Designing a minibinder against a schistosome glutathione S-transferase

The target is the C-terminal domain of the class-mu 28 kDa glutathione S-transferase of Schistosoma haematobium: TEEEYYNVEKLIGQAEDLEHEYYKTLMKPEEEKQKIIKEILNGKVPVLLDIICESLKASTGKLAVGDKVTLADLVLIAVIDHVTDLDKEFLTGKYPEIHKHRENLLASSPRLAKYLSDRAATPF

The starting binder has 66 residues: MSELEMRFIRLLQKHLGHRVKSMAAIVITFNAMLDDEDVFKSIIATASDKDKAEFYRLYDELIAQQ

In silico complex, binder last:
Amino acid sequence: TEEEYYNVEKLIGQAEDLEHEYYKTLMKPEEEKQKIIKEILNGKVPVLLDIICESLKASTGKLAVGDKVTLADLVLIAVIDHVTDLDKEFLTGKYPEIHKHRENLLASSPRLAKYLSDRAATPF
Amino acid sequence: MSELEMRFIRLLQKHLGHRVKSMAAIVITFNAMLDDEDVFKSIIATASDKDKAEFYRLYDELIAQQ
Repeated sequence: TEEEYYNVEKLIGQAEDLEHEYYKTLMKPEEEKQKIIKEILNGKVPVLLDIICESLKASTGKLAVGDKVTLADLVLIAVIDHVTDLDKEFLTGKYPEIHKHRENLLASSPRLAKYLSDRAATPF
Repeated sequence: MSELEMRFIRLLQKHLGHRVKSMAAIVITFNAMLDDEDVFKSIIATASDKDKAEFYRLYDELIAQQ
């Protein structure tokens, strides 16, 4: 539907904004990288995660836009995993909607789940 | 990663590149499309007829290998 298309694009934009913060940490000397990580995790990253959680709460189903997998779900999980790469404990105990979304997506997507399990050796 | 998989991912990046900047997201999308034909159809719905035909050709080949 038009509303579903709009909601998919809206969430992709929110996720891409979060990915932009992640990109600030790339190709940096380690000392600078750690300072940037601290800055974004105390700045825009929590704000964007709260917005994403509100979008997930508004969903009519178990995924980002209803019960079927859309591009929004796929962009979101990619970007959220990058937050974990910055600080593996940052999401622990926080943002329950994001954790539930990941669980629901991977339960329905076995090839994707295997890919994510196997890729520990690469950032992509 | 096989040459067939790389061709699919390259076509997918061409198709989605205006909406999705994250290469990680492109590869994740590739894997989800192979999990579920409905996801595959949904993602390529807006592609040109020529590109849809290539997507189906690559998809059929990849599924046959599984």

The binder's second helix lies on a hydrophobic patch formed by target Leu74, Val75, Ile77, Ala78, Leu112, Tyr115 and Leu116. Target Arg111 borders this patch, as does an acidic stretch with target Glu9, Glu16 and Glu19. Below, residues belong to the binder unless assigned to the target. All structures and outcomes are computed predictions, with no measurements behind them.

Round 1. Val20 touches target Leu71 and Val75, while Ser22, Met23 and Leu34 meet target Glu19, Phe124 and Arg111 respectively. Would I regret ordering Val20Tyr + Ser22Arg + Met23Trp + Leu34Glu?

Result: Probably; predicted binding is far worse. No reliable pose emerges, so contacts cannot explain the loss, though three bulkier side chains close together may be hard to fit.

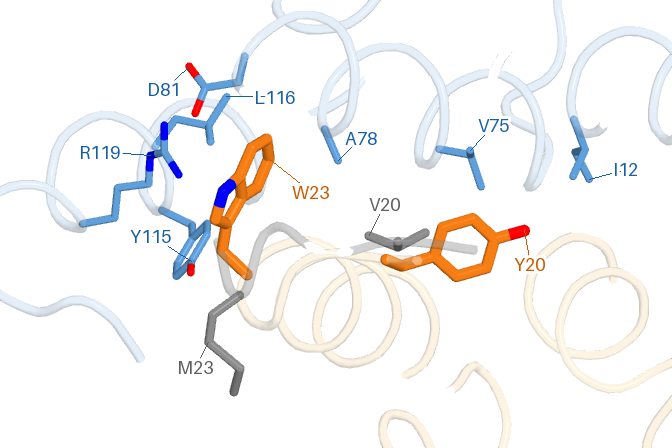
Met23Trp and Val20Tyr near target Val75 and Tyr115, with the old binder overlaid on the new pose, old side chains gray, new ones orange and target residues blue. Only one of the repeated predictions is pictured each time, with dashes for its possible hydrogen bonds; a bond that most other predictions lack is treated as absent in the text.

Round 2. Met23 and Ala25 rest on target Phe124 and Val75; Asp38 and Lys50 have no lasting contacts. True or false: Met23Leu + Ala25Thr + Asp38Glu + Lys50Asp strengthens predicted binding?

Result: False; modelled binding is essentially unchanged. Thr25 also reaches target Ala78 and Glu38 pairs with target Lys68, but the loss of loop hydrogen bonds to target Glu16 and Glu19 may cancel those gains.

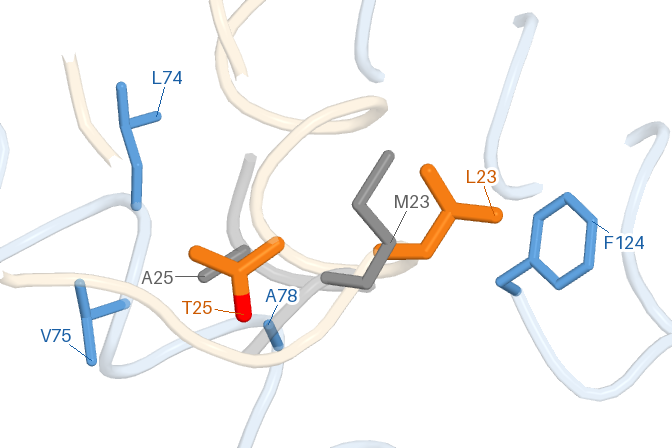
Ala25Thr and Met23Leu with target Val75, Ala78 and Phe124.

Round 3. The Lys21 backbone hydrogen-bonds to target Glu16, and Met23 touches target Phe124. Say we introduce Lys21His + Met23Leu: gain, loss or no real change?

Result: No real change is predicted. His21 bonds to target Glu16 and Tyr23, perhaps offset by Leu23 losing touch with the target.

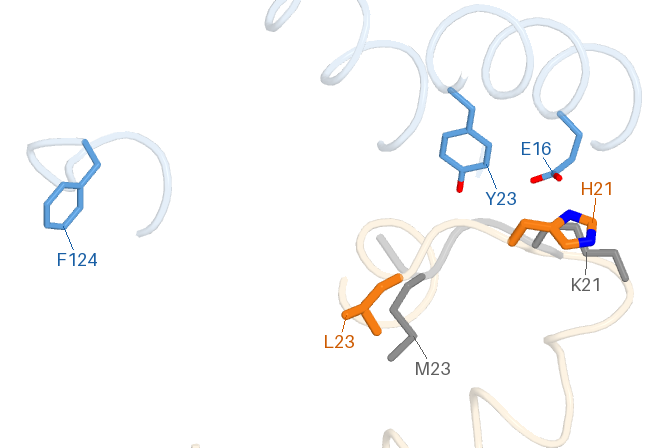
Lys21His and Met23Leu with target Glu16, Tyr23 and Phe124.

Round 4. Asn31 hydrogen-bonds to target Arg111 and nestles against target Leu112 and Tyr115; Lys50 is outside the interface. Could you tell me whether Asn31His + Lys50Asp is likely to hurt?

Result: No, the predicted interaction stays about the same. His31 keeps the hydrophobic neighbours. It and Glu5 both release target Arg111, but a new hydrogen bond from Gln66 to that arginine may compensate.

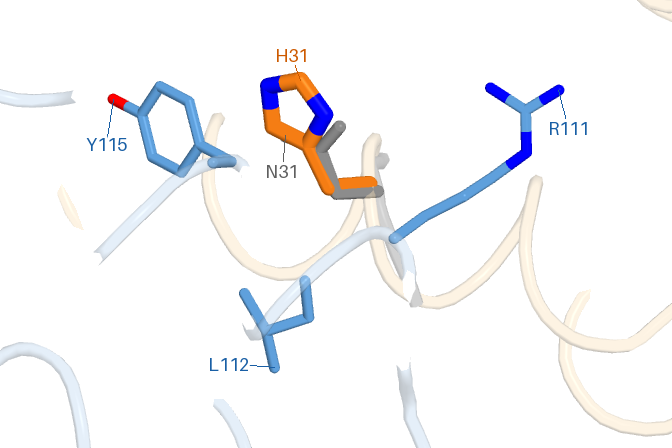
Asn31His with target Arg111, Leu112 and Tyr115.

Round 5. Lys21 lies against target Glu16, and Ala25 against target Val75. Is Lys21Met + Ala25Gly an order I'd regret?

Result: No, predicted binding improves, and this becomes the running best. Met21 takes over target Val75, Gly25 grazes target Ala78, and the Val20 backbone now bonds to target Glu16. Removing a methyl group may give the flexible methionine room, although neither swap is tested alone.

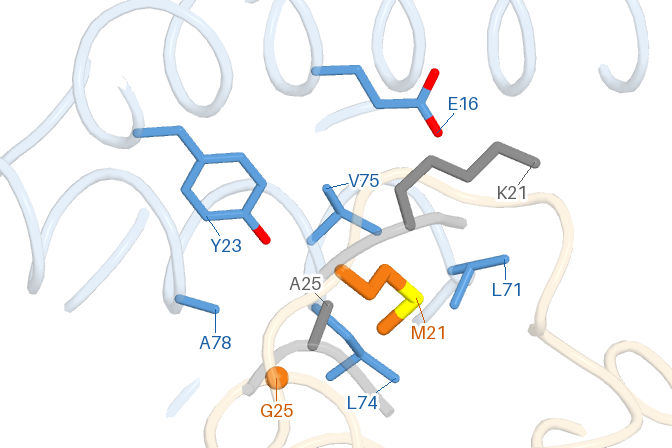
Lys21Met and Ala25Gly with target Glu16, Val75 and Ala78.

Round 6. Val27, Thr29 and Val39 touch target Tyr115, Leu74 and Val69 respectively, and Asp35 hydrogen-bonds to the backbone of target Arg111 and Leu112. True or false: Val27Ile + Thr29Met + Asp35Gln + Val39Ile tightens modelled binding?

Result: False; predicted binding is far weaker, with no dependable pose. Asp35 probably caps the start of a target helix, a job that longer, neutral glutamine would do poorly. Crowding from the other swaps is also plausible.

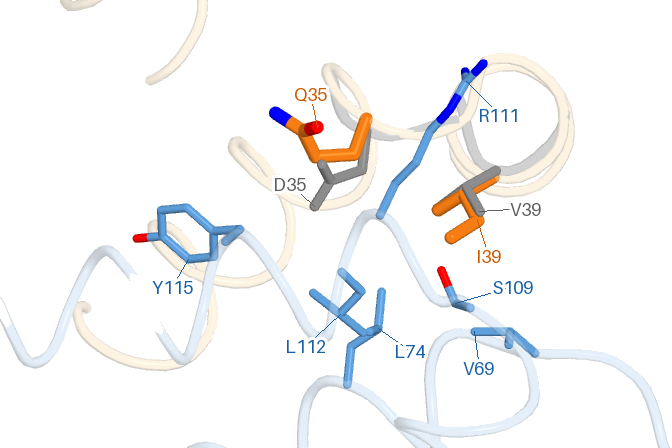
Asp35Gln and Val39Ile near target Val69, Arg111 and Leu112, with the old binder overlaid on the new pose.

Round 7. Ala24 brushes target Arg119, while Val27, Leu34 and Val39 meet target Tyr115, Arg111 and Val69. Does building in Ala24Phe + Val27Ile + Leu34Met + Val39Leu bring gain, loss or neither?

Result: A predicted loss. Phe24 presses on a broad surface including target Asp81, His82 and Arg119, Ile27 adds target Phe124, and Leu39 adds target Thr70. Covering charged groups with a nonpolar ring may cost more than the packing repays.

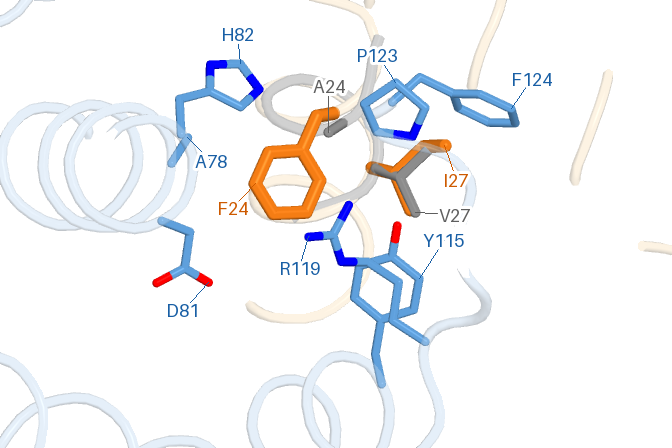
Ala24Phe and Val27Ile with target Asp81, His82, Tyr115 and Phe124.

Round 8. Ala24 and Gly25 only skim target Arg119 and Ala78; Ala32 and Leu34 sit on target Leu74 and Arg111. Would you mind saying whether Ala24Asp + Gly25Ala + Ala32Gly + Leu34Met is likely to do harm?

Result: No, it is predicted to help, and all four swaps enter the running best. Asp24 hydrogen-bonds to target His82, the restored Ala25 and Gly32 make only light contact, and Met34 stays on target Arg111. Giving the histidine a polar partner may explain the gain, but no swap is isolated.

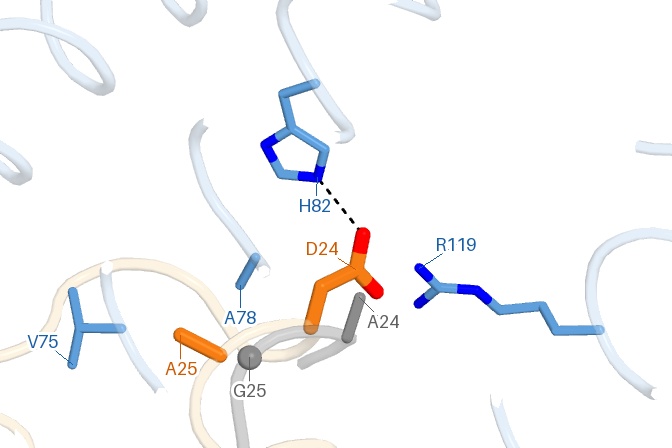
Ala24Asp and Gly25Ala with target Val75, Ala78 and His82.

Round 9. Met21 touches target Glu16, Glu19 and Tyr23, and Met34 touches target Arg111. Would I be sorry to order Met21His + Met34Leu?

Result: Not really; predicted binding is unchanged, so the running best stands. His21 hydrogen-bonds to target Glu16 and Tyr23, and Leu34 still covers target Arg111, though Phe30 leaves it. Polar bonds seem to replace packing of similar value.

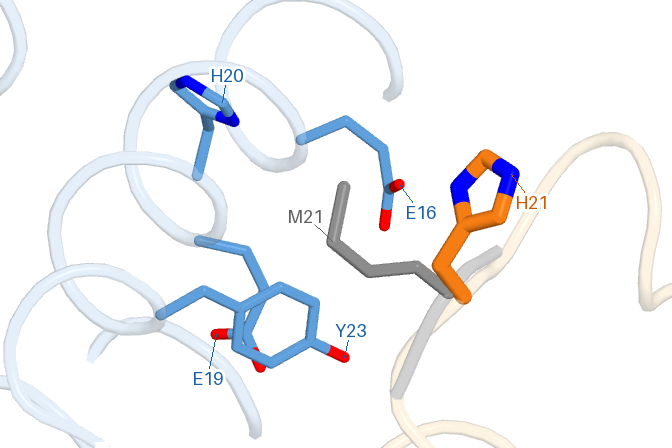
Met21His with target Glu16, Glu19, His20 and Tyr23.

Round 10. Arg19 forms a salt bridge with target Glu9, and Val20 leans on target Val75. True or false: Arg19Leu + Val20Glu improves predicted binding?

Result: False; computed binding barely moves. Leu19 lies against target Glu16, and Glu20 hydrogen-bonds to target Glu16 and His20, suggesting that the salt bridge is replaceable.

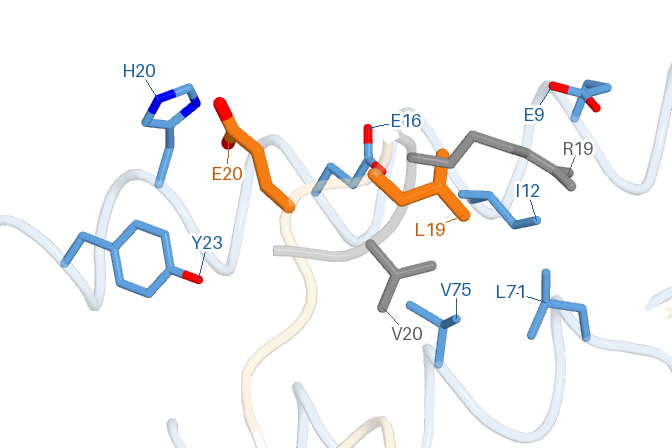
Arg19Leu and Val20Glu with target Glu9, Glu16 and His20.

Round 11. Arg19, Ser22, Val27 and Asn31 engage target Glu9, Glu19, Tyr115 and Arg111 respectively. Say we make Arg19Tyr + Ser22Asn + Val27Phe + Asn31Trp: gain, loss or little change?

Result: A loss is predicted. Tyr19 hydrogen-bonds to target Glu9, Asn22 bonds to target Glu19 and His82, and both new rings on the second helix meet target Tyr115. The salt bridges from positions 5 and 19 disappear, which may matter, as may the bulk of Trp31.

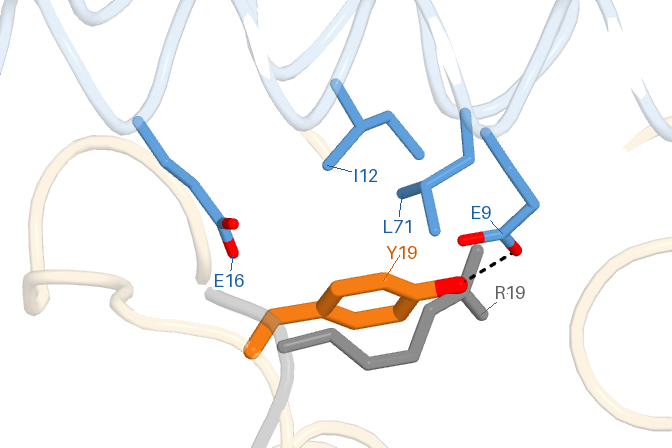
Arg19Tyr with target Glu9, Ile12 and Leu71.

Round 12. Met21 spans target Glu16, Glu19 and Tyr23, and Asn31 bonds to target Arg111. Could you let me know whether Met21Trp + Asn31Glu is likely to hurt?

Result: Yes, the modelled interaction weakens. Trp21 settles on target His20 and Glu31 forms a salt bridge with target Arg111. Placing a charge against target Leu112 and Tyr115 could outweigh that bridge, or the tryptophan could disturb the loop.

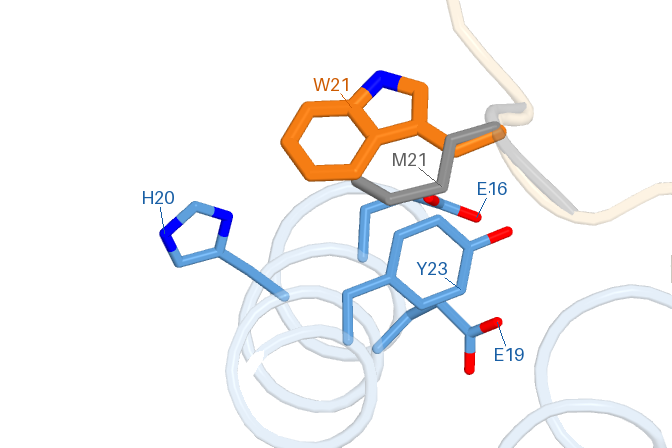
Met21Trp with target Glu16, His20 and Tyr23.

Round 13. Met1 has no stable contact, Asn31 and Met34 hold target Arg111, and Val39 meets target Val69. Would ordering Met1Pro + Asn31His + Met34Leu + Val39Leu bring regret?

Result: Probably; predicted binding falls sharply. Leu34 gains a backbone bond to target Arg111 and Leu39 reaches target Thr70, but His31 and Glu5 release the arginine. Round 4 tolerates that same release, so it cannot fully explain the drop.

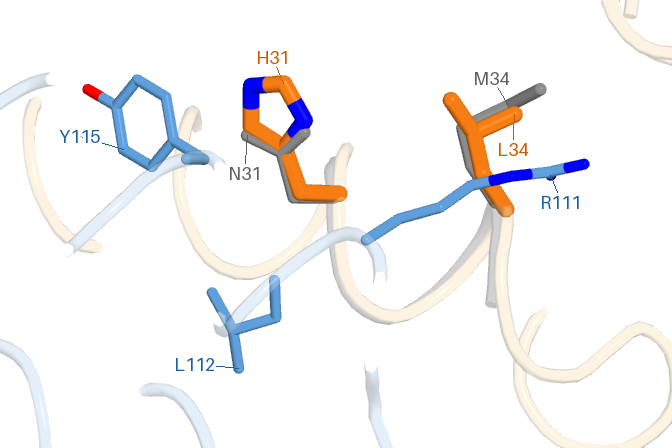
Asn31His and Met34Leu with target Arg111, Leu112 and Tyr115.

Round 14. Met21 rests along target Glu16, Glu19 and Tyr23; Asp49 makes no lasting contact. True or false: Met21His + Asp49Pro strengthens computed binding?

Result: True, predicted binding improves slightly, and both swaps join the running best. His21 again hydrogen-bonds to target Glu16 and Tyr23, while Pro49 stays off the target. Since His21 brings no net gain in round 9, proline stiffening the fourth helix's start, or keeping Met34, may contribute.

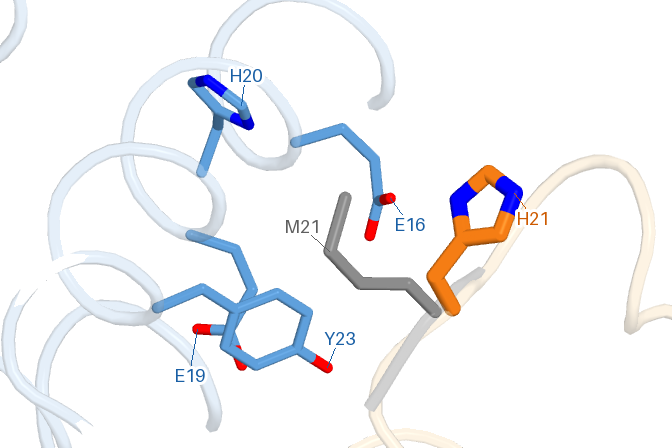
Met21His beside target Glu16, Glu19, His20 and Tyr23.

Round 15. Ser22 touches target Glu19, and Asn31 hydrogen-bonds to target Arg111. Suppose we engineer Ser22Thr + Asn31Val: gain, loss or no real change?

Result: A large predicted loss. Thr22 gains a hydrogen bond to target Glu19. Val31 keeps the packing but loses the bond to target Arg111, and Glu5 loses its salt bridge. Valine is nonpolar and a poor helix former, making it the likelier cause.

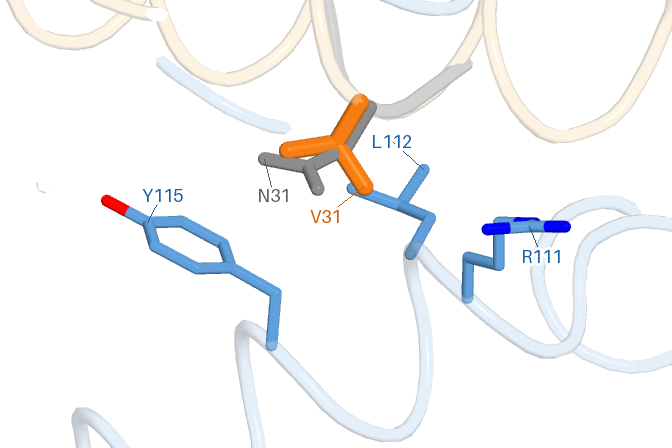
Asn31Val with target Arg111, Leu112 and Tyr115.

Round 16. Asn31 sits among target Arg111, Leu112 and Tyr115, and Val39 on target Val69. May I ask whether Asn31His + Val39Leu is likely to hurt?

Result: Yes, predicted binding is worse. His31 and Glu5 again give up target Arg111, Leu39 extends to target Thr70, and Asp35 slips off target Ser109. Every design containing Leu39 loses ground, hinting that the longer side chain shifts the helices, though it is never tried alone.

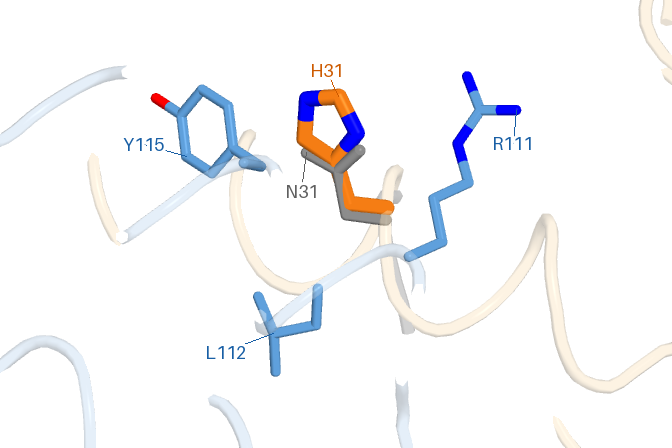
Asn31His beside target Arg111, Leu112 and Tyr115.

The overall best comes from round 14 and is predicted to bind far better than the start. It carries Lys21His + Ala24Asp + Ala32Gly + Leu34Met + Asp49Pro: MSELEMRFIRLLQKHLGHRVHSMDAIVITFNGMMDDEDVFKSIIATASPKDKAEFYRLYDELIAQQ

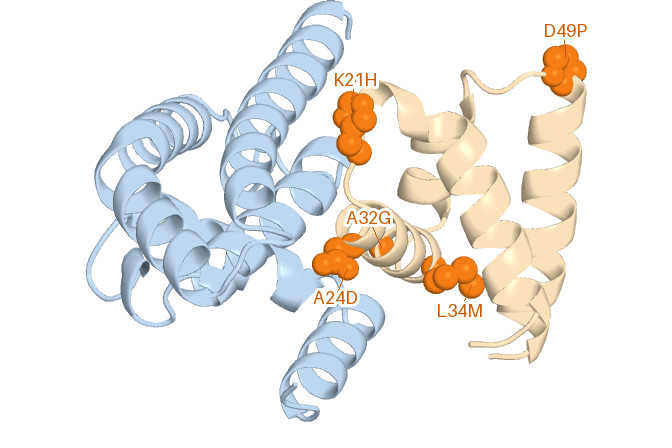
The final complex, with the target pale blue, the binder pale orange and side chains that differ from the start as orange spheres.

The predictions favor a compact hydrophobic core. Ile28, never varied, fills the central patch, flanked by Val27 and Thr29, with Leu16 and Ile43 on target Leu71 and Val39 on target Val69. Around it they favor short polar side chains: Asp24 for target His82, Asn31 for target Arg111, and Asp35 for the backbone of target Arg111 and Leu112. Position 21 accepts histidine or methionine near target Glu16, and position 34 accepts methionine or leucine.

Because swaps come in groups, the warnings are tentative. The predictions disfavor a large ring at 24, leucine at 39, several bulky residues together across 20 to 23, and replacing Asp35 or Asn31, even where a replacement adds contacts.